Designing a minibinder for an Hsp20 family protein

A lone tyrosine projects from a helix near the start of the target, offering a binder both a ring to lean against and a hydroxyl for hydrogen bonding. The target is an Hsp20/alpha crystallin family protein from Actinomycetota, and the binder is an 86-residue miniprotein with two helices.

Target sequence: MGSAEEDLLVQYRRLEHELDRMFAELAGGGRPPRAAGMRAMADVWLADDPPRVVVQLDVAGVNPQAISVELEDDLLVVRGKRRRPTGERRVYQHAEIEWGRFERRLRVGAPVDVDAATADYDRGMLTITLPLAPRRGPETVRVNVRGDA

Starting binder: HSSSDEFSEKELKEIKKEFQRVQRQNIKENLYENIDYLEELLEEKGDELSDDMIKRIRKLIKELKALIEKIEEMDKEAEEEEKKKN

That tyrosine is Tyr12. Both binder helices lie along the target helix that carries it, and the first also reaches neighboring strands and loops. All structures and outcomes here are computed predictions, untested by experiment. Each design adds mutations to the best design so far.

Problem. Binder Phe19, in the first helix, nestles among target Trp45, Leu46, Val53, Val108 and Gly109, while Leu64, in the second, touches target Leu15. How would binding shift with Phe19→Asn/Leu64→Met?

Solution. It is predicted to stay about level, so the starting design remains. Asn19 keeps Leu46 and hydrogen-bonds to the Val108 backbone, while Met64 only grazes Leu15. New contacts from binder Val22 and Gln23 may help offset the lost ring.

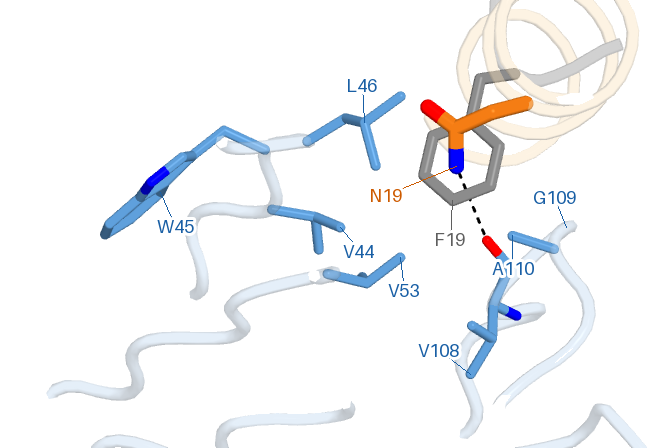
Phe19→Asn near target Trp45, Leu46 and Val108, with the old side chain gray, the new one orange and target residues blue. Each close-up shows one of several predicted models, with close polar atoms joined by dashes; the discussion ignores those that don't recur across predictions.

Problem. Binder Leu12, in the first helix, scarcely reaches target Pro51 and Leu132. How would you describe the impact of Leu12→Trp?

Solution. Positive, by prediction, and the mutation is kept. Trp12 lies against target Leu46, Ala47, Asp48 and Leu132. Its broad ring probably fills space that leucine leaves open, outweighing a lost salt bridge from binder Lys16 to target Asp48.

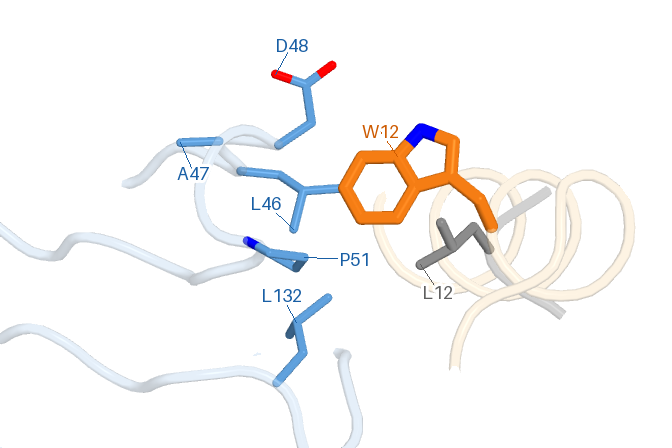
Leu12→Trp beside target Leu46, Asp48 and Leu132.

Problem. Binder Leu38, in the first helix, touches target Leu19, Met22 and Phe23. Does Leu38→Ile strengthen the binder's hold?

Solution. No, predicted binding stays roughly where it is, and leucine remains. Isoleucine loses Phe23 but still covers Leu19 and Met22, which apparently suffices.

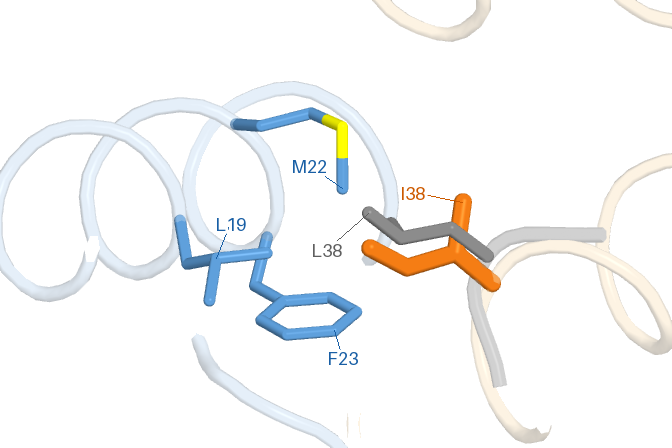
Leu38→Ile with target Leu19, Met22 and Phe23.

Problem. In the binder's first helix, Gln23 touches target Leu9, and Asn30 hydrogen-bonds to target Tyr12 and Glu16. How would binding shift with Gln23→Met/Asn30→Asp?

Solution. It is expected to strengthen, and both mutations carry forward. Met23 spreads across target Glu5, Leu8 and Leu9, while Asp30 keeps the Tyr12 bond but not the Glu16 one. Added hydrophobic contact could help, as could a negative charge near target arginines, but neither effect is isolated.

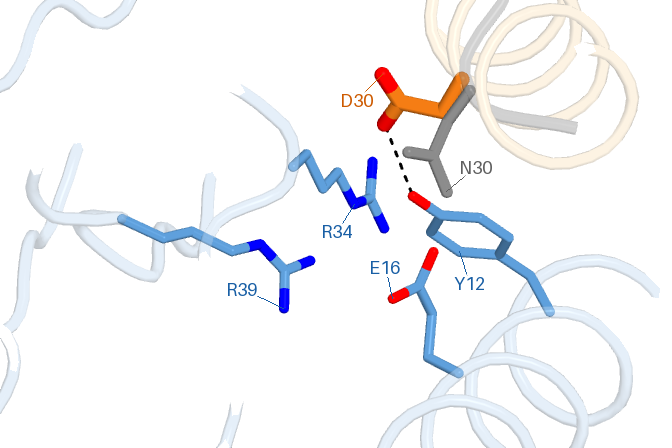
Asn30→Asp among target Tyr12, Glu16, Arg34 and Arg39.

Problem. Binder Met53, in the second helix, rests on target Met22 and Leu26. What impact would Met53→Phe have?

Solution. A negligible one in the model, so methionine stays. The ring adds target Glu25, but binder Leu38 loses target Met22, perhaps an even trade.

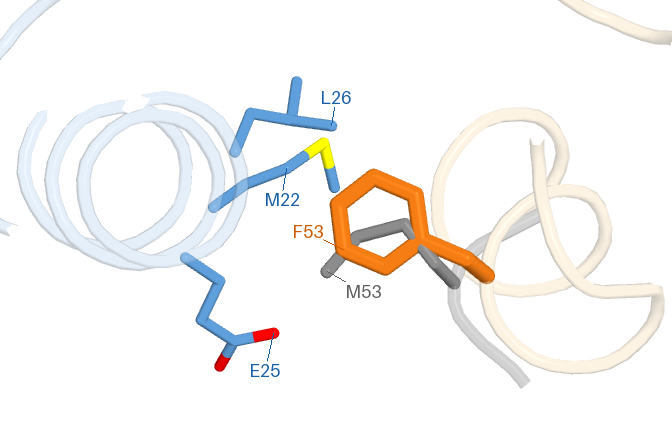
Met53→Phe beside target Met22, Glu25 and Leu26.

Problem. Binder Tyr37, in the first helix, leans on target Phe23. Does Tyr37→Leu tighten the hold?

Solution. No, computed binding hardly moves, and tyrosine stays. Leucine merely brushes target Arg31, Pro32 and Arg34, suggesting that the ring contributes little at this stage.

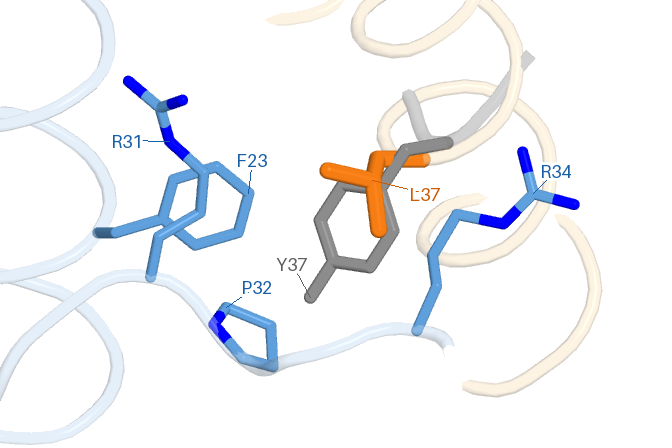
Tyr37→Leu near target Phe23, Arg31, Pro32 and Arg34.

Problem. Binder Val22, in the first helix, touches target Arg107 and Gly109. How would binding shift with Val22→Ala?

Solution. It is predicted to strengthen, and alanine is kept. Ala22 retains Arg107, binder Asn26 now meets target Leu106, and binder Asp30 forms a salt bridge with target Arg39. A smaller side chain may let the helix settle closer to the target strand.

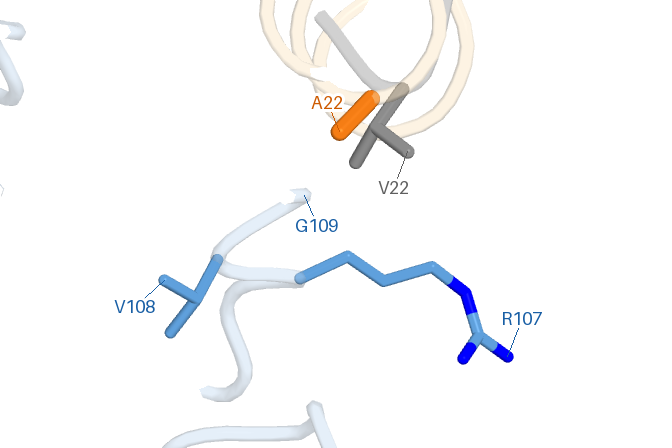
Val22→Ala beside target Arg107, Val108 and Gly109.

Problem. Binder Tyr37 now hydrogen-bonds to the backbone of target Pro33 as well as touching Phe23. How would you describe the impact of Tyr37→Leu in this setting?

Solution. Negligible again, by prediction, and tyrosine stays. Leucine contacts target Phe23 and Arg34, possibly making up for the lost hydrogen bond.

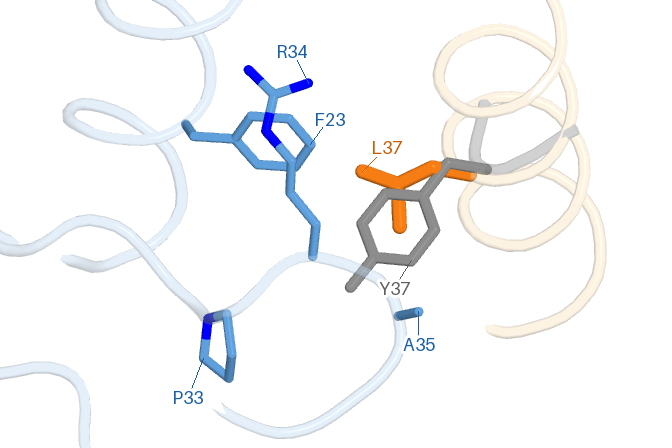
Tyr37→Leu with target Phe23, Pro33 and Arg34.

Problem. Binder Leu41, in the first helix, grazes target Leu26. In the second, Ile57 touches target Met22 and Leu64 touches target Leu15. Does Leu41→Tyr/Ile57→Val/Leu64→Asp strengthen the hold?

Solution. Yes, modelled binding improves, and all three carry forward. Tyr41 spans target Phe23, Leu26 and Pro32, Val57 keeps Met22, and Asp64 hardly reaches Leu15. Binder Asn34 also gains hydrogen bonds to target Arg34 and Arg39. The tyrosine's reach across a hydrophobic patch is a plausible cause, though the credit belongs to the set.

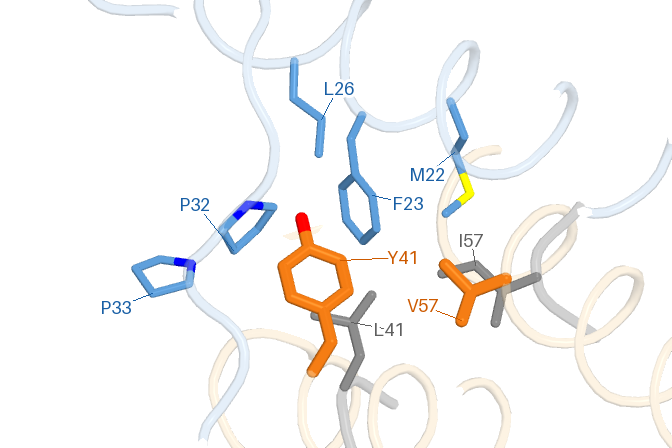
Leu41→Tyr/Ile57→Val around target Met22, Phe23, Leu26 and Pro32.

Problem. Binder Met23 touches target Glu5 and Leu9, binder Glu33 forms a salt bridge with target Arg39, and binder Leu60, in the second helix, covers target Glu18 and Leu19. How would binding shift with Met23→Leu/Glu33→Asp/Leu60→Ala?

Solution. It is expected to weaken, so the set is dropped. Leu23 keeps only Leu9, and neither Asp33 nor Ala60 makes lasting contact. The shorter side chains probably cannot span the gaps.

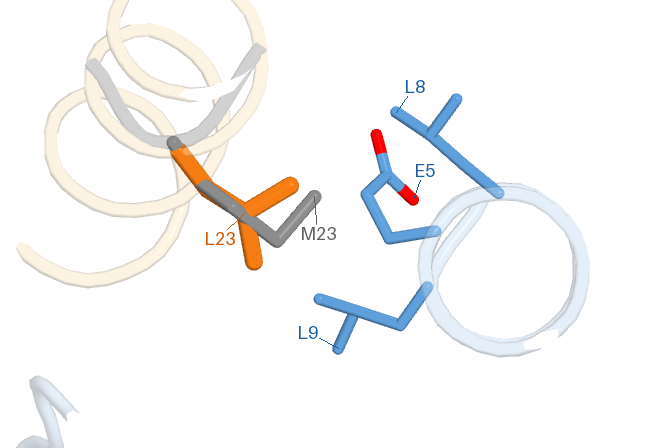
Met23→Leu beside target Glu5, Leu8 and Leu9.

Problem. Binder Ala78, late in the second helix, has no stable contact with the target. What impact would Ala78→Trp have?

Solution. Next to none is predicted, and alanine stays. Tryptophan also finds no lasting partner, so its bulk seems wasted here.

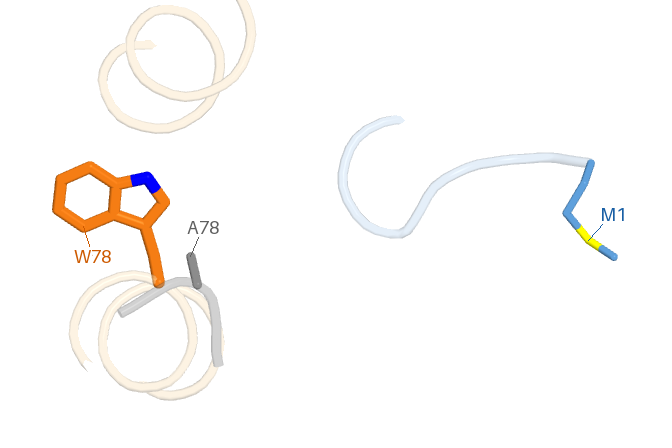
Ala78→Trp with target Met1.

Problem. The binder's own Glu18, in the first helix, skims target Gly109. Does Glu18→Thr strengthen the hold?

Solution. No, predicted binding is about the same, and glutamate stays. Threonine hydrogen-bonds to the Gly109 backbone, and binder Arg56 gains a salt bridge to target Glu18. The contacts do not explain why no benefit follows.

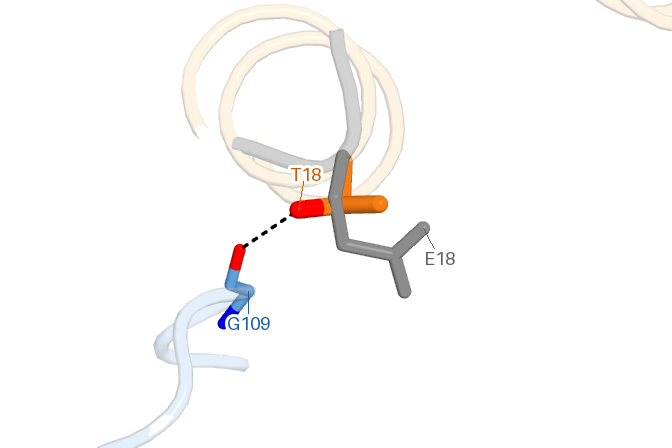
Glu18→Thr beside target Gly109.

Problem. Binder Glu29, in the first helix, has no regular target partner, while binder Leu60 touches target Glu18 and Leu19. How would binding shift with Glu29→Arg/Leu60→Phe?

Solution. It weakens in the model, and neither is kept. Phe60 adds target Leu15 and Met22, but Arg29 brushes target Arg105 and Arg107, and binder Asn34 loses its bonds to target Arg34 and Arg39. Charge repulsion or displacement by the larger ring could be responsible.

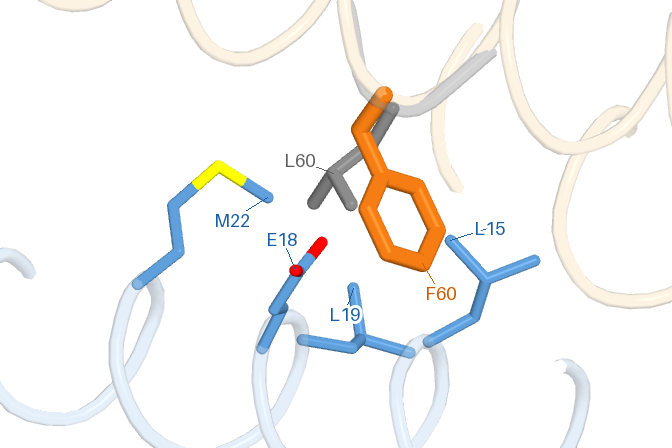
Leu60→Phe among target Leu15, Glu18, Leu19 and Met22.

Problem. Binder Asn26, in the first helix, lies against target Leu106 and Arg107 and hydrogen-bonds to the latter's backbone. How would you describe the impact of Asn26→Ala?

Solution. Strongly negative, by prediction, so asparagine stays. Alanine loses hold of the strand, and binder Asp30 trades its salt bridge with target Arg104 for one with Arg39. The amide likely anchors the helix to the strand.

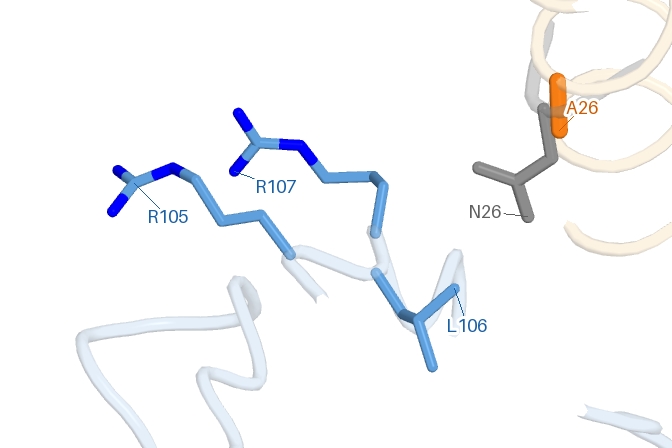
Asn26→Ala beside target Arg105, Leu106 and Arg107.

Problem. Binder Leu67, in the second helix, sits among target Leu8, Gln11, Tyr12 and Leu15. Does Leu67→Tyr tighten the hold?

Solution. No, predicted binding gets much weaker, and leucine stays. Tyrosine keeps those neighbors and hydrogen-bonds to the Leu8 backbone, but binder Asp30, Asn34 and Glu63 lose contacts. The ring may be too large for this hollow, shifting the rest of the interface.

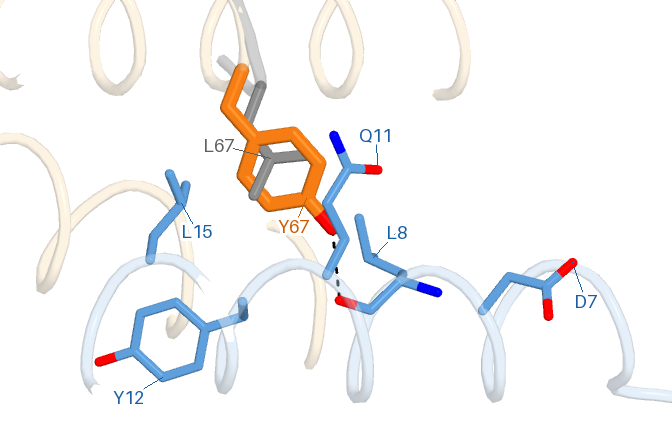
Leu67→Tyr among target Leu8, Gln11, Tyr12 and Leu15.

Problem. Binder Arg56 and Val57 both touch target Met22, and Arg56 forms a salt bridge with target Glu25. How would binding shift with Arg56→Tyr/Val57→Ile?

Solution. It is expected to weaken, so the pair is dropped. Both new residues still meet Met22, but the salt bridge disappears and binder Leu60 loses target Leu19. The missing charge is a reasonable suspect, though it is not tested alone.

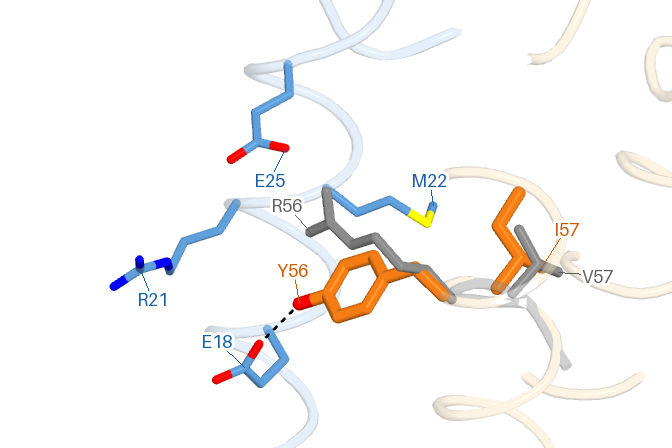
Arg56→Tyr/Val57→Ile near target Met22 and Glu25.

Problem. In the binder's first helix, Ile15 touches target Leu46 and Leu132, and Glu33 pairs with target Arg39. What impact would Ile15→Leu/Glu33→Asp have?

Solution. A negligible one, as computed, and neither is kept. Leu15 swaps target Leu132 for Ala110, and this time Asp33 preserves the salt bridge. Whether aspartate reaches Arg39 seems to depend on the accompanying mutations.

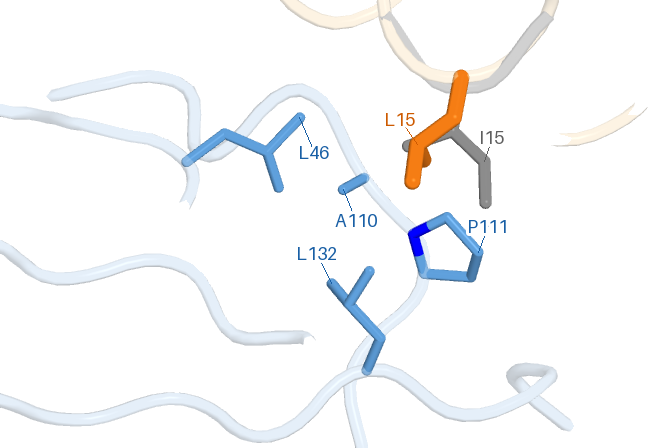
Ile15→Leu with target Leu46, Ala110 and Leu132.

Problem. Binder Met23 touches target Glu5 and Leu9, binder Tyr37 meets target Phe23 and the loop around Pro32, and binder Met53 covers target Met22 and Leu26. Does Met23→Glu/Tyr37→Glu/Met53→Arg strengthen the hold?

Solution. No, modelled binding falls sharply, and the set is dropped. Glu23 keeps only Leu9, Arg53 keeps only Leu26, and Glu37 just skims the loop. Binder Asp30, Glu33 and Asn34 also lose contacts with target Arg39. Charged groups probably suit these largely hydrophobic patches poorly.

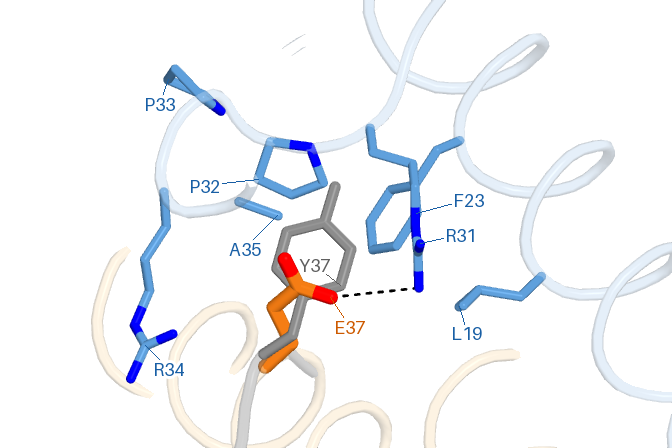
Tyr37→Glu near target Phe23, Arg31, Pro32 and Arg34.

Problem. Binder Asn26 still touches target Leu106 and Arg107, with its hydrogen bond to the backbone. How would binding shift with the similarly sized Asn26→Leu?

Solution. It is predicted to weaken greatly, and asparagine stays. Leucine touches Leu106 but cannot make that bond, and salt bridges from binder Asp30 to target Arg104 and binder Glu33 to target Arg39 break. Taken with alanine's result, this suggests that the position needs hydrogen bonding as well as bulk.

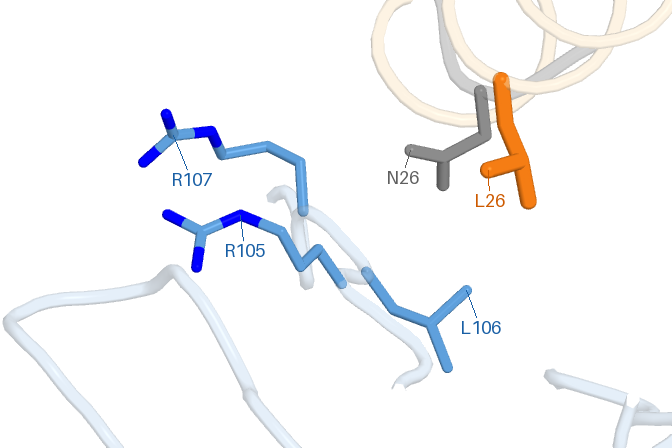
Asn26→Leu beside target Arg105, Leu106 and Arg107.

The best design overall carries Leu12→Trp/Val22→Ala/Gln23→Met/Asn30→Asp/Leu41→Tyr/Ile57→Val/Leu64→Asp. It is predicted to bind far better than the start, and its interface is modelled with confidence.

Final binder: HSSSDEFSEKEWKEIKKEFQRAMRQNIKEDLYENIDYLEEYLEEKGDELSDDMIKRVRKLIKEDKALIEKIEEMDKEAEEEEKKKN

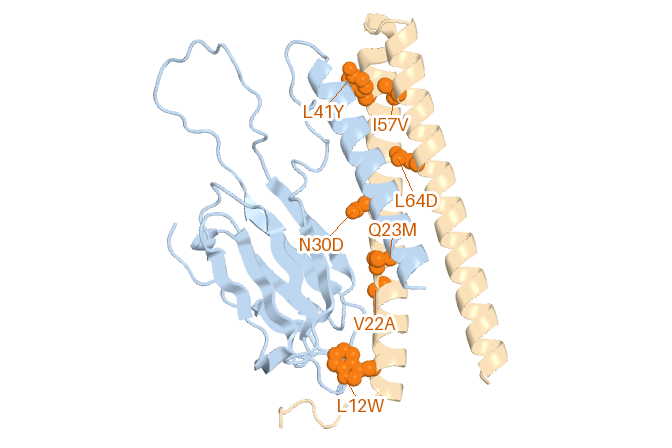
The final complex, with the target pale blue, the binder pale orange and side chains that differ from the start as orange spheres.

What does this target want from a binder? Along its strands, the predictions favor a broad aromatic at binder position 12, a small residue at 22 and, especially, asparagine at 26 to bond with the backbone of target Arg107. Along its helix, they favor leucine at binder position 67, beside target Tyr12. Evidence from combined mutations also supports methionine at 23, tyrosine at 41, leucine at 60 and arginine at 56, while binder Asp30, Glu33 and Asn34 supply polar partners for the target's arginines. Binder positions 37 and 53 each accept more than one sizeable uncharged side chain.

The predictions disfavor losing the amide at 26, putting tyrosine at 67, and charging positions 23, 37 and 53 together. They do not reward extra contacts automatically, so judge each mutation by what the rest of the interface keeps.